The starting design was a 93-residue helical minibinder directed against a peptidoglycan binding-like domain-containing protein from Streptococcus pneumoniae.

Target sequence: MVDRARMLLVQHFLHAFGILHNAPDGSWGPISINACKFYQAHNNLQQTGLPDEATFVSIVNKSFLAGSR

Starting binder sequence: SNEEIRFDRSFLRVLENILNKLERGMEKGIPAEIKLRTAKRVLGVVKEMLREAVEAGDDPERIRILRRIVRVLERIIAVLERIIEEQRAAAQQ

Predicted starting complex, target first:
Amino acid sequence: MVDRARMLLVQHFLHAFGILHNAPDGSWGPISINACKFYQAHNNLQQTGLPDEATFVSIVNKSFLAGSR
Amino acid sequence: SNEEIRFDRSFLRVLENILNKLERGMEKGIPAEIKLRTAKRVLGVVKEMLREAVEAGDDPERIRILRRIVRVLERIIAVLERIIEEQRAAAQQ
Repeated sequence: MVDRARMLLVQHFLHAFGILHNAPDGSWGPISINACKFYQAHNNLQQTGLPDEATFVSIVNKSFLAGSR
Repeated sequence: SNEEIRFDRSFLRVLENILNKLERGMEKGIPAEIKLRTAKRVLGVVKEMLREAVEAGDDPERIRILRRIVRVLERIIAVLERIIEEQRAAAQQ
């Protein structure tokens, strides 16, 4: 189970992309699940709706290196 | 836990790679201001994770990884601030 701190981290990245509009609070409800699935779908990841390791690595990279190509 | 350490270690490795690319001037895409704001918010979350881990007496290995994450994020922030200043100076030419 991913703890609240990691959920909060991913929410900050989703919020920075404009995918999550609610303030990051560490709660992983339907809005966070849908935002996560949206990111996953657009980045060729399994649409688990969960901030799994693959999603986390992808979103951290994209947050700082996106559009480098 | 071992799962927490694995996750934090993956985070550290990704951030180290990002720092290396930013130092080489390979930063592109999203404006540096947005990256800086994001890095500062993320640094705040990790500092809170570190404070909680220390207070709880968490695994020393996890605490060491979290401290390294903080240091790498601080370096990323410093590089982004320099990039923004350089871009501002270039725009004045």

The binder laid its first two helices across a largely helical, nonpolar face of the target. From helix 1, Phe7, Phe11, Val14 and Ile18 covered a strip running from target Arg6 and Leu9 through Phe56 and Val60 to Phe64 and Leu65. From helix 2, Thr38, Val42, Val45 and Met49 lay along the target between Ala16 and Ala5. Salt bridges joined binder Arg6, Asp8 and Arg62 to target Glu53, Arg6 and Asp3, respectively. All structures and binding outcomes described here were predicted by computer, and none was measured. Each mutant was made from, and compared with, the best design up to that point, termed the incumbent.

The first mutant combined p.Ser10Ala in helix 1 with p.Ile30Leu in the following loop. Ser10 had hydrogen-bonded to target Glu53, and Ile30 had rested on target Phe17 and Ala66. The pair was predicted to be advantageous and became the incumbent. Ala10 stayed against Glu53 without the hydrogen bond, while Leu30 contacted target Ala16, Phe17 and Ser63 and formed a backbone-to-backbone hydrogen bond with Ser63. Leucine may have seated the loop better, and alanine generally stabilizes helices, but their contributions could not be separated.

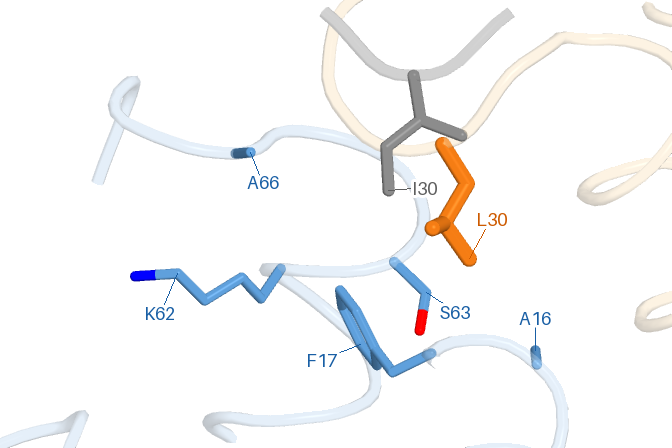
The p.Ile30Leu change near target Ala16, Phe17, Ser63 and Ala66, with the old side chain in gray, the new one in orange and target residues in blue. Throughout, dashed lines are the polar contacts of just the one model drawn; some don't hold up in repeat predictions, and the text doesn't count them.

Next, p.Lys21Phe replaced a helix 1 lysine that lay against target Leu65. The predicted effect was neutral, and the incumbent stood. Phe21 touched the same leucine and found no further partner, suggesting that the ring offered little beyond what the nonpolar stem of lysine already supplied.

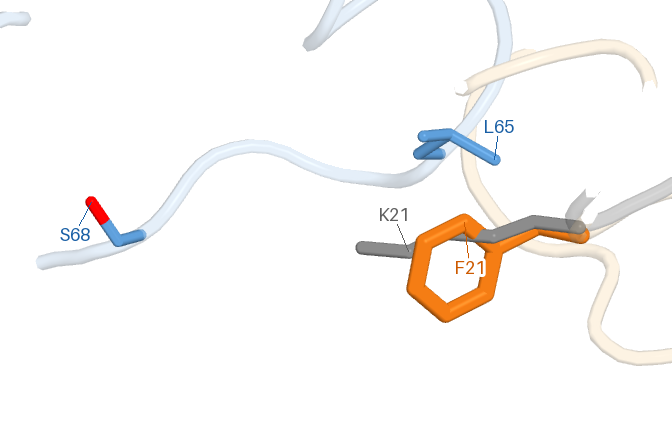
The p.Lys21Phe change beside target Leu65 and Ser68.

Two helix 1 changes followed, p.Leu15Met and p.Lys21His. Leu15 had only grazed target Val60, and Lys21 had its contact with Leu65. This mutant scored above the incumbent and replaced it. Met15 now packed against Val60, and His21 kept Leu65. Binder Phe7 and Val45 gained target Glu53 and Ala5, respectively, while binder Val14 lost target Val57. The longer reach of methionine was a plausible source of the gain, although neither change was tested alone.

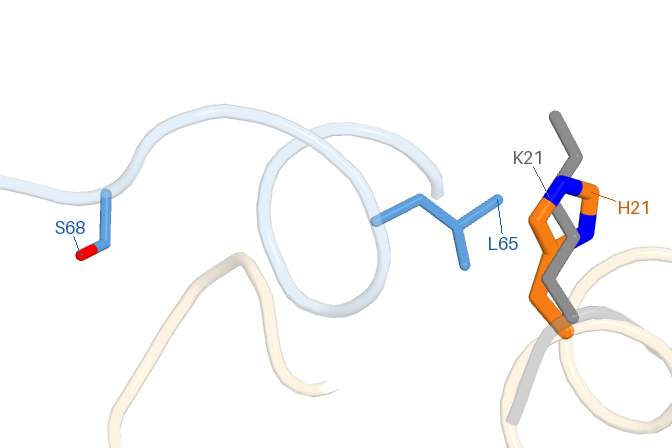
The p.Lys21His change beside target Leu65 and Ser68.

Near the start of helix 1, p.Glu4Gln removed the charge from a residue with no lasting target contact in the incumbent. It was predicted to be tolerated, with no gain, and was not retained. Gln4 just brushed target Asp3, and the distant binder Lys28 picked up target Gly67. Any repulsion between Glu4 and Asp3 apparently mattered little.

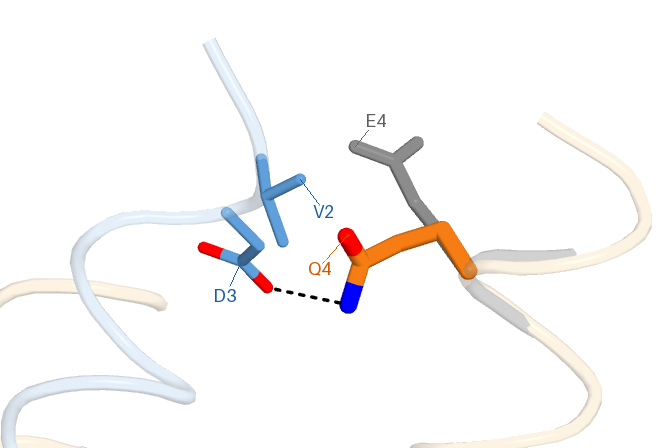
The p.Glu4Gln change near target Val2 and Asp3.

The changes p.Ile18Phe and p.Arg62Met were then made together. Ile18, in helix 1, had bridged target Val60, Phe64 and Leu65, whereas Arg62, in helix 3, no longer held a steady contact. The calculation disfavored this mutant. Phe18 kept Phe64 and Leu65 but lost Val60, and Met62 scarcely reached target Arg6. Binder Glu3 gained contacts with target Met1 and Val2, but the Phe7–Glu53 and Val45–Ala5 contacts disappeared. A rigid ring may have fitted the space less well than isoleucine, though the loss of arginine could also have contributed.

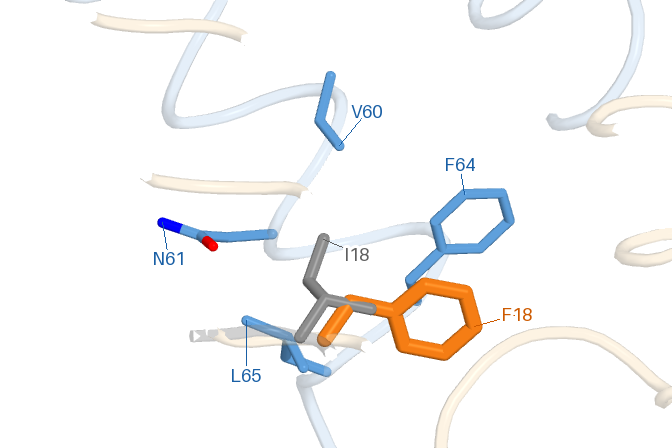
The p.Ile18Phe change among target Val60, Asn61, Phe64 and Leu65.

Another mutant carried p.Phe11Tyr and p.Lys28Ile. Phe11 had sat on target Leu9 and Phe56, and the loop residue Lys28 on target Ala66. The predicted effect was strongly negative. Tyr11 kept both partners, Ile28 shifted to target Leu65, and binder Val14 regained Val57, so the contacts did not explain the drop. Burying a hydroxyl among nonpolar side chains could have been costly, as could forcing a β-branched residue into the loop.

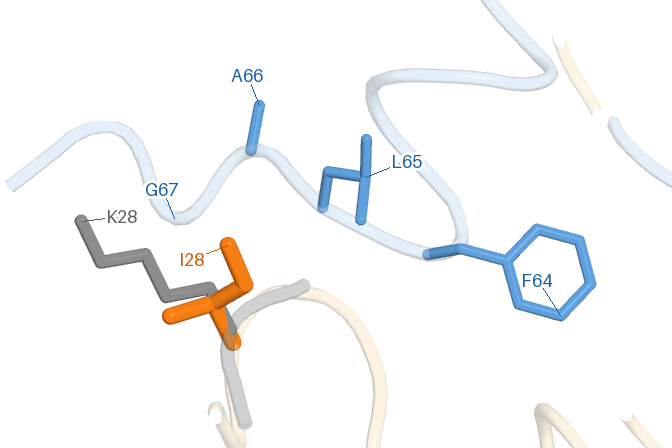
The p.Lys28Ile change alongside target Phe64, Leu65, Ala66 and Gly67.

The single change p.Phe7Ser removed a helix 1 ring that had spanned target Arg6, Glu53 and Phe56. It was expected to hurt binding and was set aside. Ser7 hydrogen-bonded to Arg6 but reached neither Glu53 nor Phe56, and Val14 again touched Val57. A small polar group seemed a poor substitute for the broad packing surface of phenylalanine.

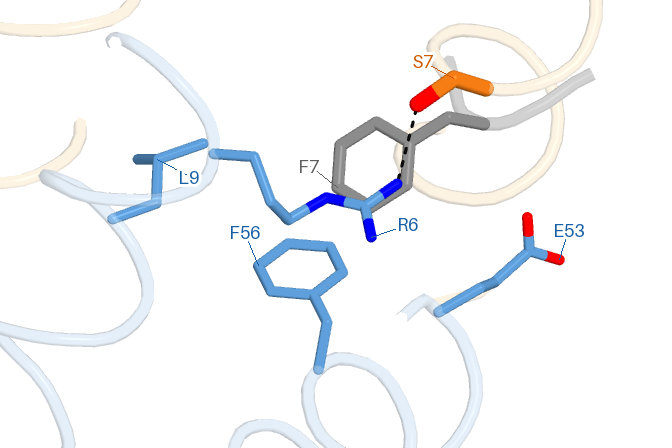
The p.Phe7Ser change near target Arg6, Leu9, Glu53 and Phe56.

In the middle of helix 1, p.Val14Ala was paired with the reversion p.Met15Leu. Both outgoing residues had pressed on target Val60. The mutant scored far below the incumbent. It yielded no reliable bound arrangement, so no new contacts could be assigned. Because leucine at position 15 had been compatible with a modelled complex earlier, the likelier cause was the trimming of Val14, alone or together with the shorter reach at 15.

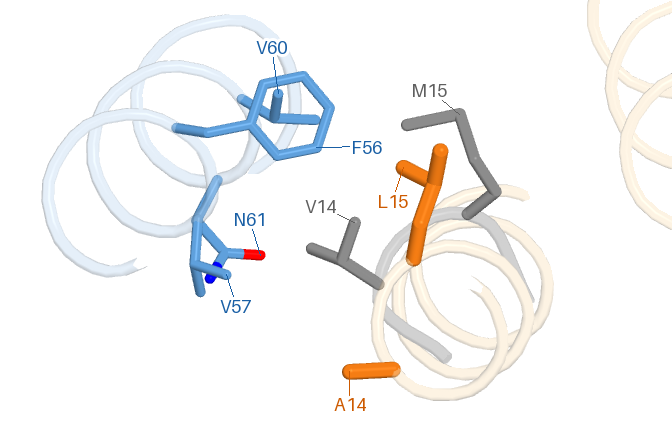
The p.Val14Ala and p.Met15Leu changes, laid onto the earlier design's pose, near target Phe56, Val57, Val60 and Asn61.

In helix 3, p.Ile84Val shortened a residue that had no persistent contact with the target. The calculation was indifferent, and isoleucine was kept. Val84 also stayed clear of the target, consistent with a conservative change outside the interface.

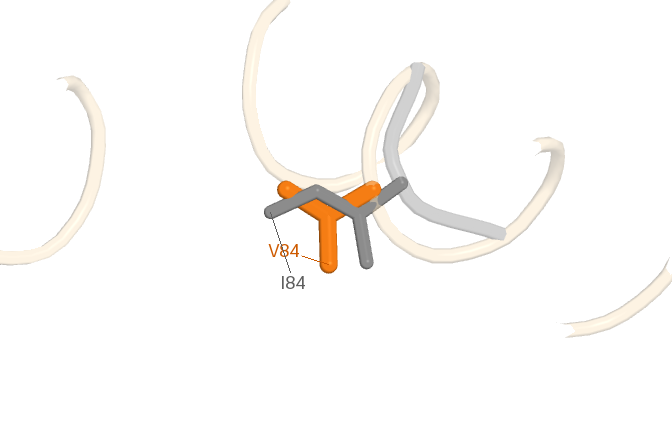
The p.Ile84Val change, with no target residue close enough to be drawn.

The next mutant joined p.Phe7Tyr to p.Ile34Val. Phe7 had covered target Arg6, Glu53 and Phe56, and Ile34, in helix 2, had touched target Ala16. This combination was predicted to be damaging. Both new residues retained those partners, and Val14 recovered Val57, leaving no obvious explanation in the contacts. The added hydroxyl may have been awkward to accommodate, or the smaller valine may have packed more loosely.

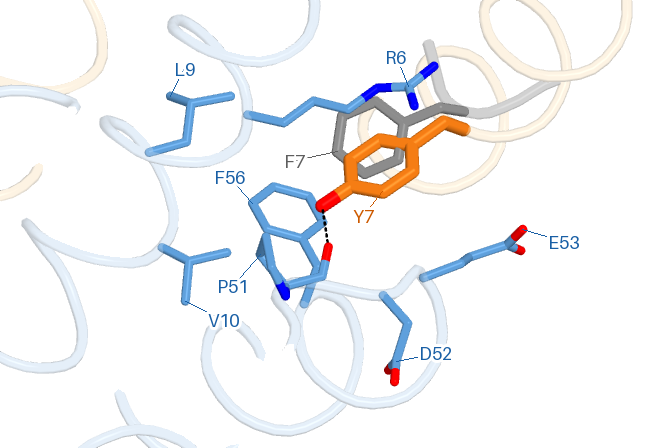
The p.Phe7Tyr change surrounded by target Arg6, Leu9, Glu53 and Phe56.

The reversion p.Ala10Ser was tested with p.His21Asp, at positions that had contacted target Glu53 and Leu65, respectively. Together they were disfavored by the calculation. Ser10 restored its hydrogen bond to Glu53, Asp21 kept Leu65 and added a salt bridge to target Arg69, and Val14 touched Val57. Such exposed polar bonds compete with water and may not have repaid the cost of two residues less suited to a helix, or of a carboxylate beside leucine.

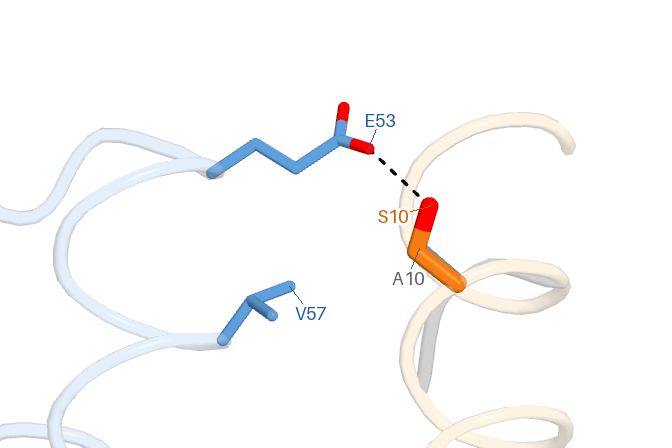
The p.Ala10Ser change near target Glu53 and Val57.

Helix 1 then received p.Glu4Thr and p.Asn17Glu. Glu4 had lacked a stable partner, and Asn17 had only skimmed target Asn61 and Leu65. The mutant scored about level with the incumbent and was not adopted. Thr4 remained unengaged, and Glu17 settled against Leu65, while binder Ile18 lost target Val60. The gain and loss may have cancelled.

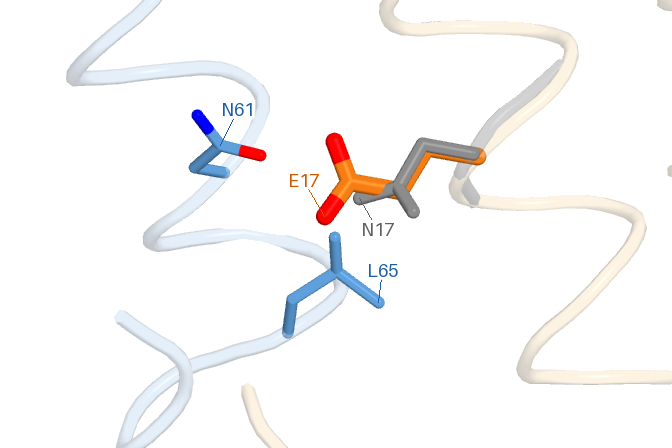
The p.Asn17Glu change next to target Asn61 and Leu65.

A further mutant combined p.His21Met with p.Val42Phe. His21 had rested on target Leu65, and Val42, in helix 2, on target Leu9 and Phe13. The changes were expected to hurt binding severely. The binder could no longer be placed with confidence. Since position 21 had accommodated lysine, phenylalanine and histidine, suspicion fell mainly on Phe42, whose ring was probably too large for a space fitted to valine.

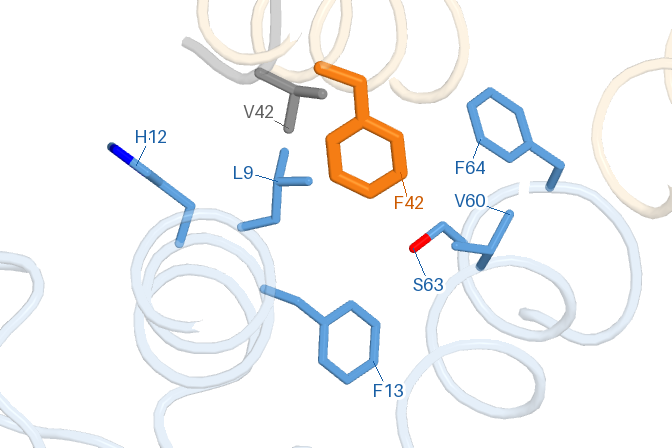
The p.Val42Phe change among target Leu9, His12, Phe13, Val60 and Phe64.

With p.Phe11His and p.Lys28Met, the residues replaced were the helix 1 ring on target Leu9 and Phe56 and the loop lysine on target Ala66. The predicted effect was heavily negative, and no dependable complex emerged. Like tyrosine, histidine would have brought polar atoms into a nonpolar site. That reading fitted both mutants at position 11, but both had also placed a hydrophobic residue at 28, so the cause remained uncertain.

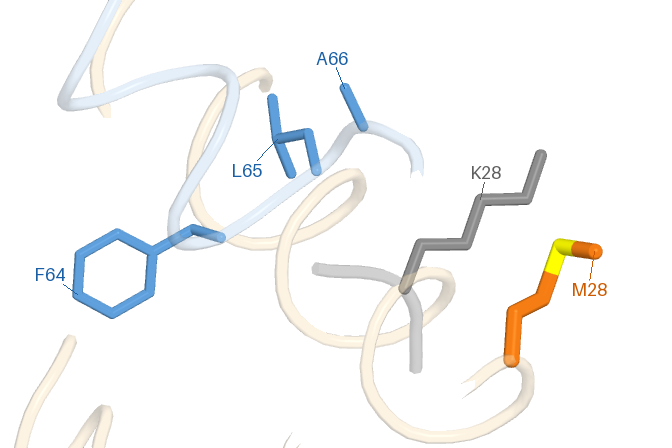
The p.Lys28Met change, laid onto the earlier design's pose, near target Phe64, Leu65 and Ala66.

On its own, p.Lys28Gly removed the loop side chain that had leaned on target Ala66. It was favored by the calculation, and this mutant became the incumbent. Gly28 made only glancing contact with target Phe64, Leu65 and Ala66, so added packing was an unlikely explanation. Glycine can adopt backbone angles that strain other residues and may have let the loop turn more comfortably, which would also fit the poor showing of the isoleucine and methionine mutants.

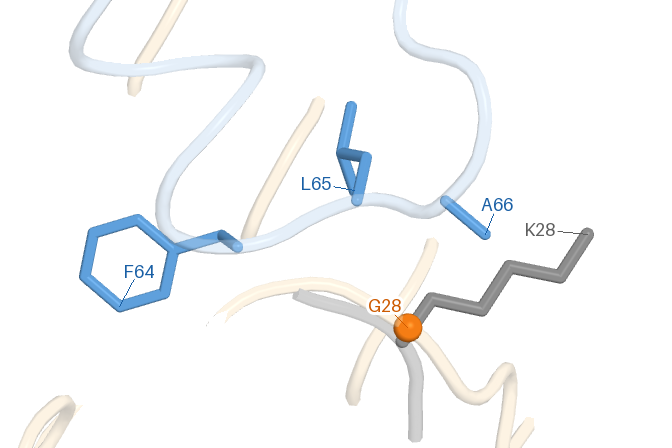
The p.Lys28Gly change alongside target Phe64, Leu65 and Ala66.

On this background, p.Asn17Asp was combined with p.Lys35Asn. Asn17 had lightly touched target Asn61 and Leu65, and Lys35, in helix 2, had lain on target Phe64. The pair was predicted to be tolerated without benefit, and the incumbent remained. Asp17 had no steady partner. Asn35 kept Phe64 and hydrogen-bonded to target Ser63, including its backbone, while binder Glu27 and Gly29 formed backbone hydrogen bonds with target Ala66 and Ser63, respectively. However, binder Ile18 lost Val60 and Leu65, and Thr38 lost Ala16. New polar bonds thus appeared to be offset by lost packing.

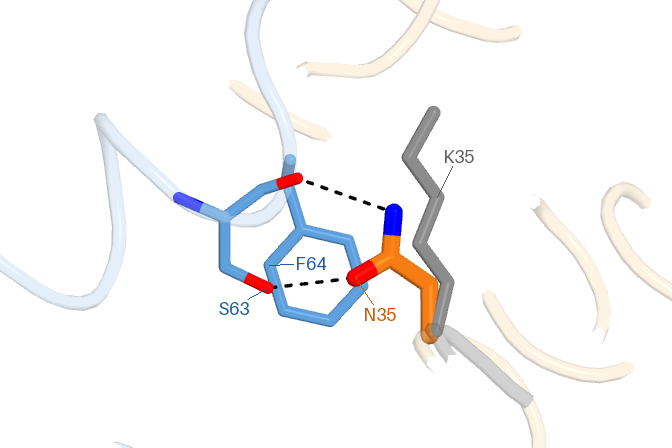
The p.Lys35Asn change beside target Ser63 and Phe64.

The changes p.Phe7His and p.Leu30Val were also made together. Phe7 by now contacted target Arg6, Leu9, Glu53 and Phe56, and Leu30 contacted target Ala16, Phe17 and Ser63. The calculation strongly disfavored this mutant. His7 retained only Arg6. Val30 kept Phe17 and the backbone bond to Ser63 but lost its packing with Ala16 and Ser63, while binder Lys35 gained a hydrogen bond to the backbone of target Phe64. The smaller side chains probably loosened the interface at two separate places, in unknown proportions.

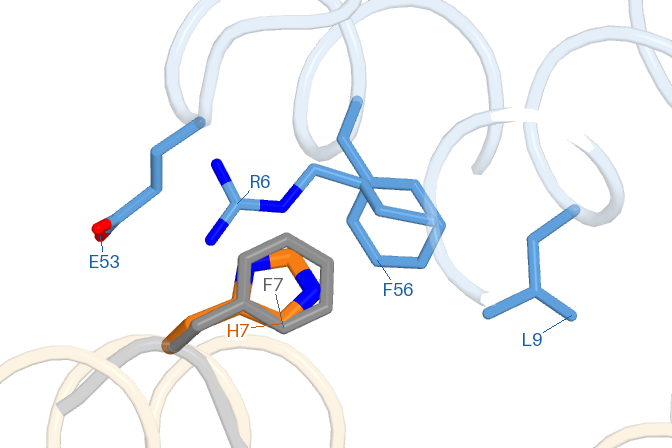
The p.Phe7His change near target Arg6, Leu9, Glu53 and Phe56.

The best design overall therefore carried p.Ser10Ala, p.Leu15Met, p.Lys21His, p.Lys28Gly and p.Ile30Leu. Its predicted binding was far better than that of the starting design, and its interface was modelled with confidence.

Final binder sequence: SNEEIRFDRAFLRVMENILNHLERGMEGGLPAEIKLRTAKRVLGVVKEMLREAVEAGDDPERIRILRRIVRVLERIIAVLERIIEEQRAAAQQ

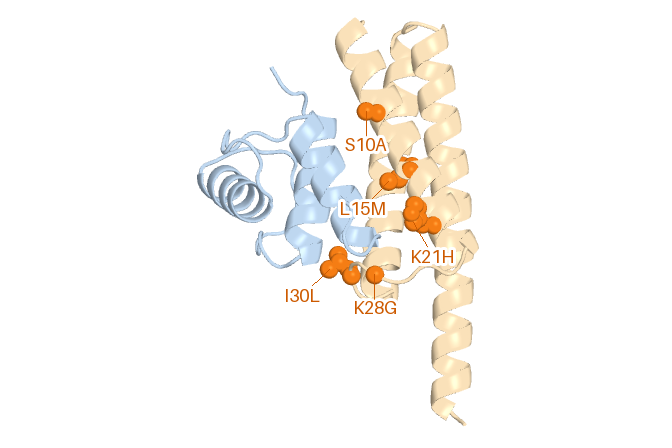
The whole final complex, with the target in pale blue, the binder in pale orange and the side chains that differ from the start as orange spheres.

Taken together, the predictions favored closely fitted nonpolar packing, though most positions were judged from paired changes. On binder helix 1, they favored phenylalanine at 7 and 11 over target Leu9 and Phe56, alanine at 10 beside Glu53, and Val14, Met15 and Ile18 around target Val60, with Ile18 extending to Phe64 and Leu65. In the loop, they favored glycine at 28 and a leucine at 30 that reached target Ala16, Phe17 and Ser63. On helix 2, a compact Val42 suited target Leu9 and Phe13, flanked by Ile34, Thr38, Val45 and Met49 along the same target helix. Binder positions 4, 17 and 84 appeared permissive, and 21 accepted several long or aromatic side chains against Leu65. The predictions argued against polar replacements for the two phenylalanines, smaller residues at 14 or 30, large rings at 18 or 42, and giving up packing in return for extra hydrogen bonds or salt bridges.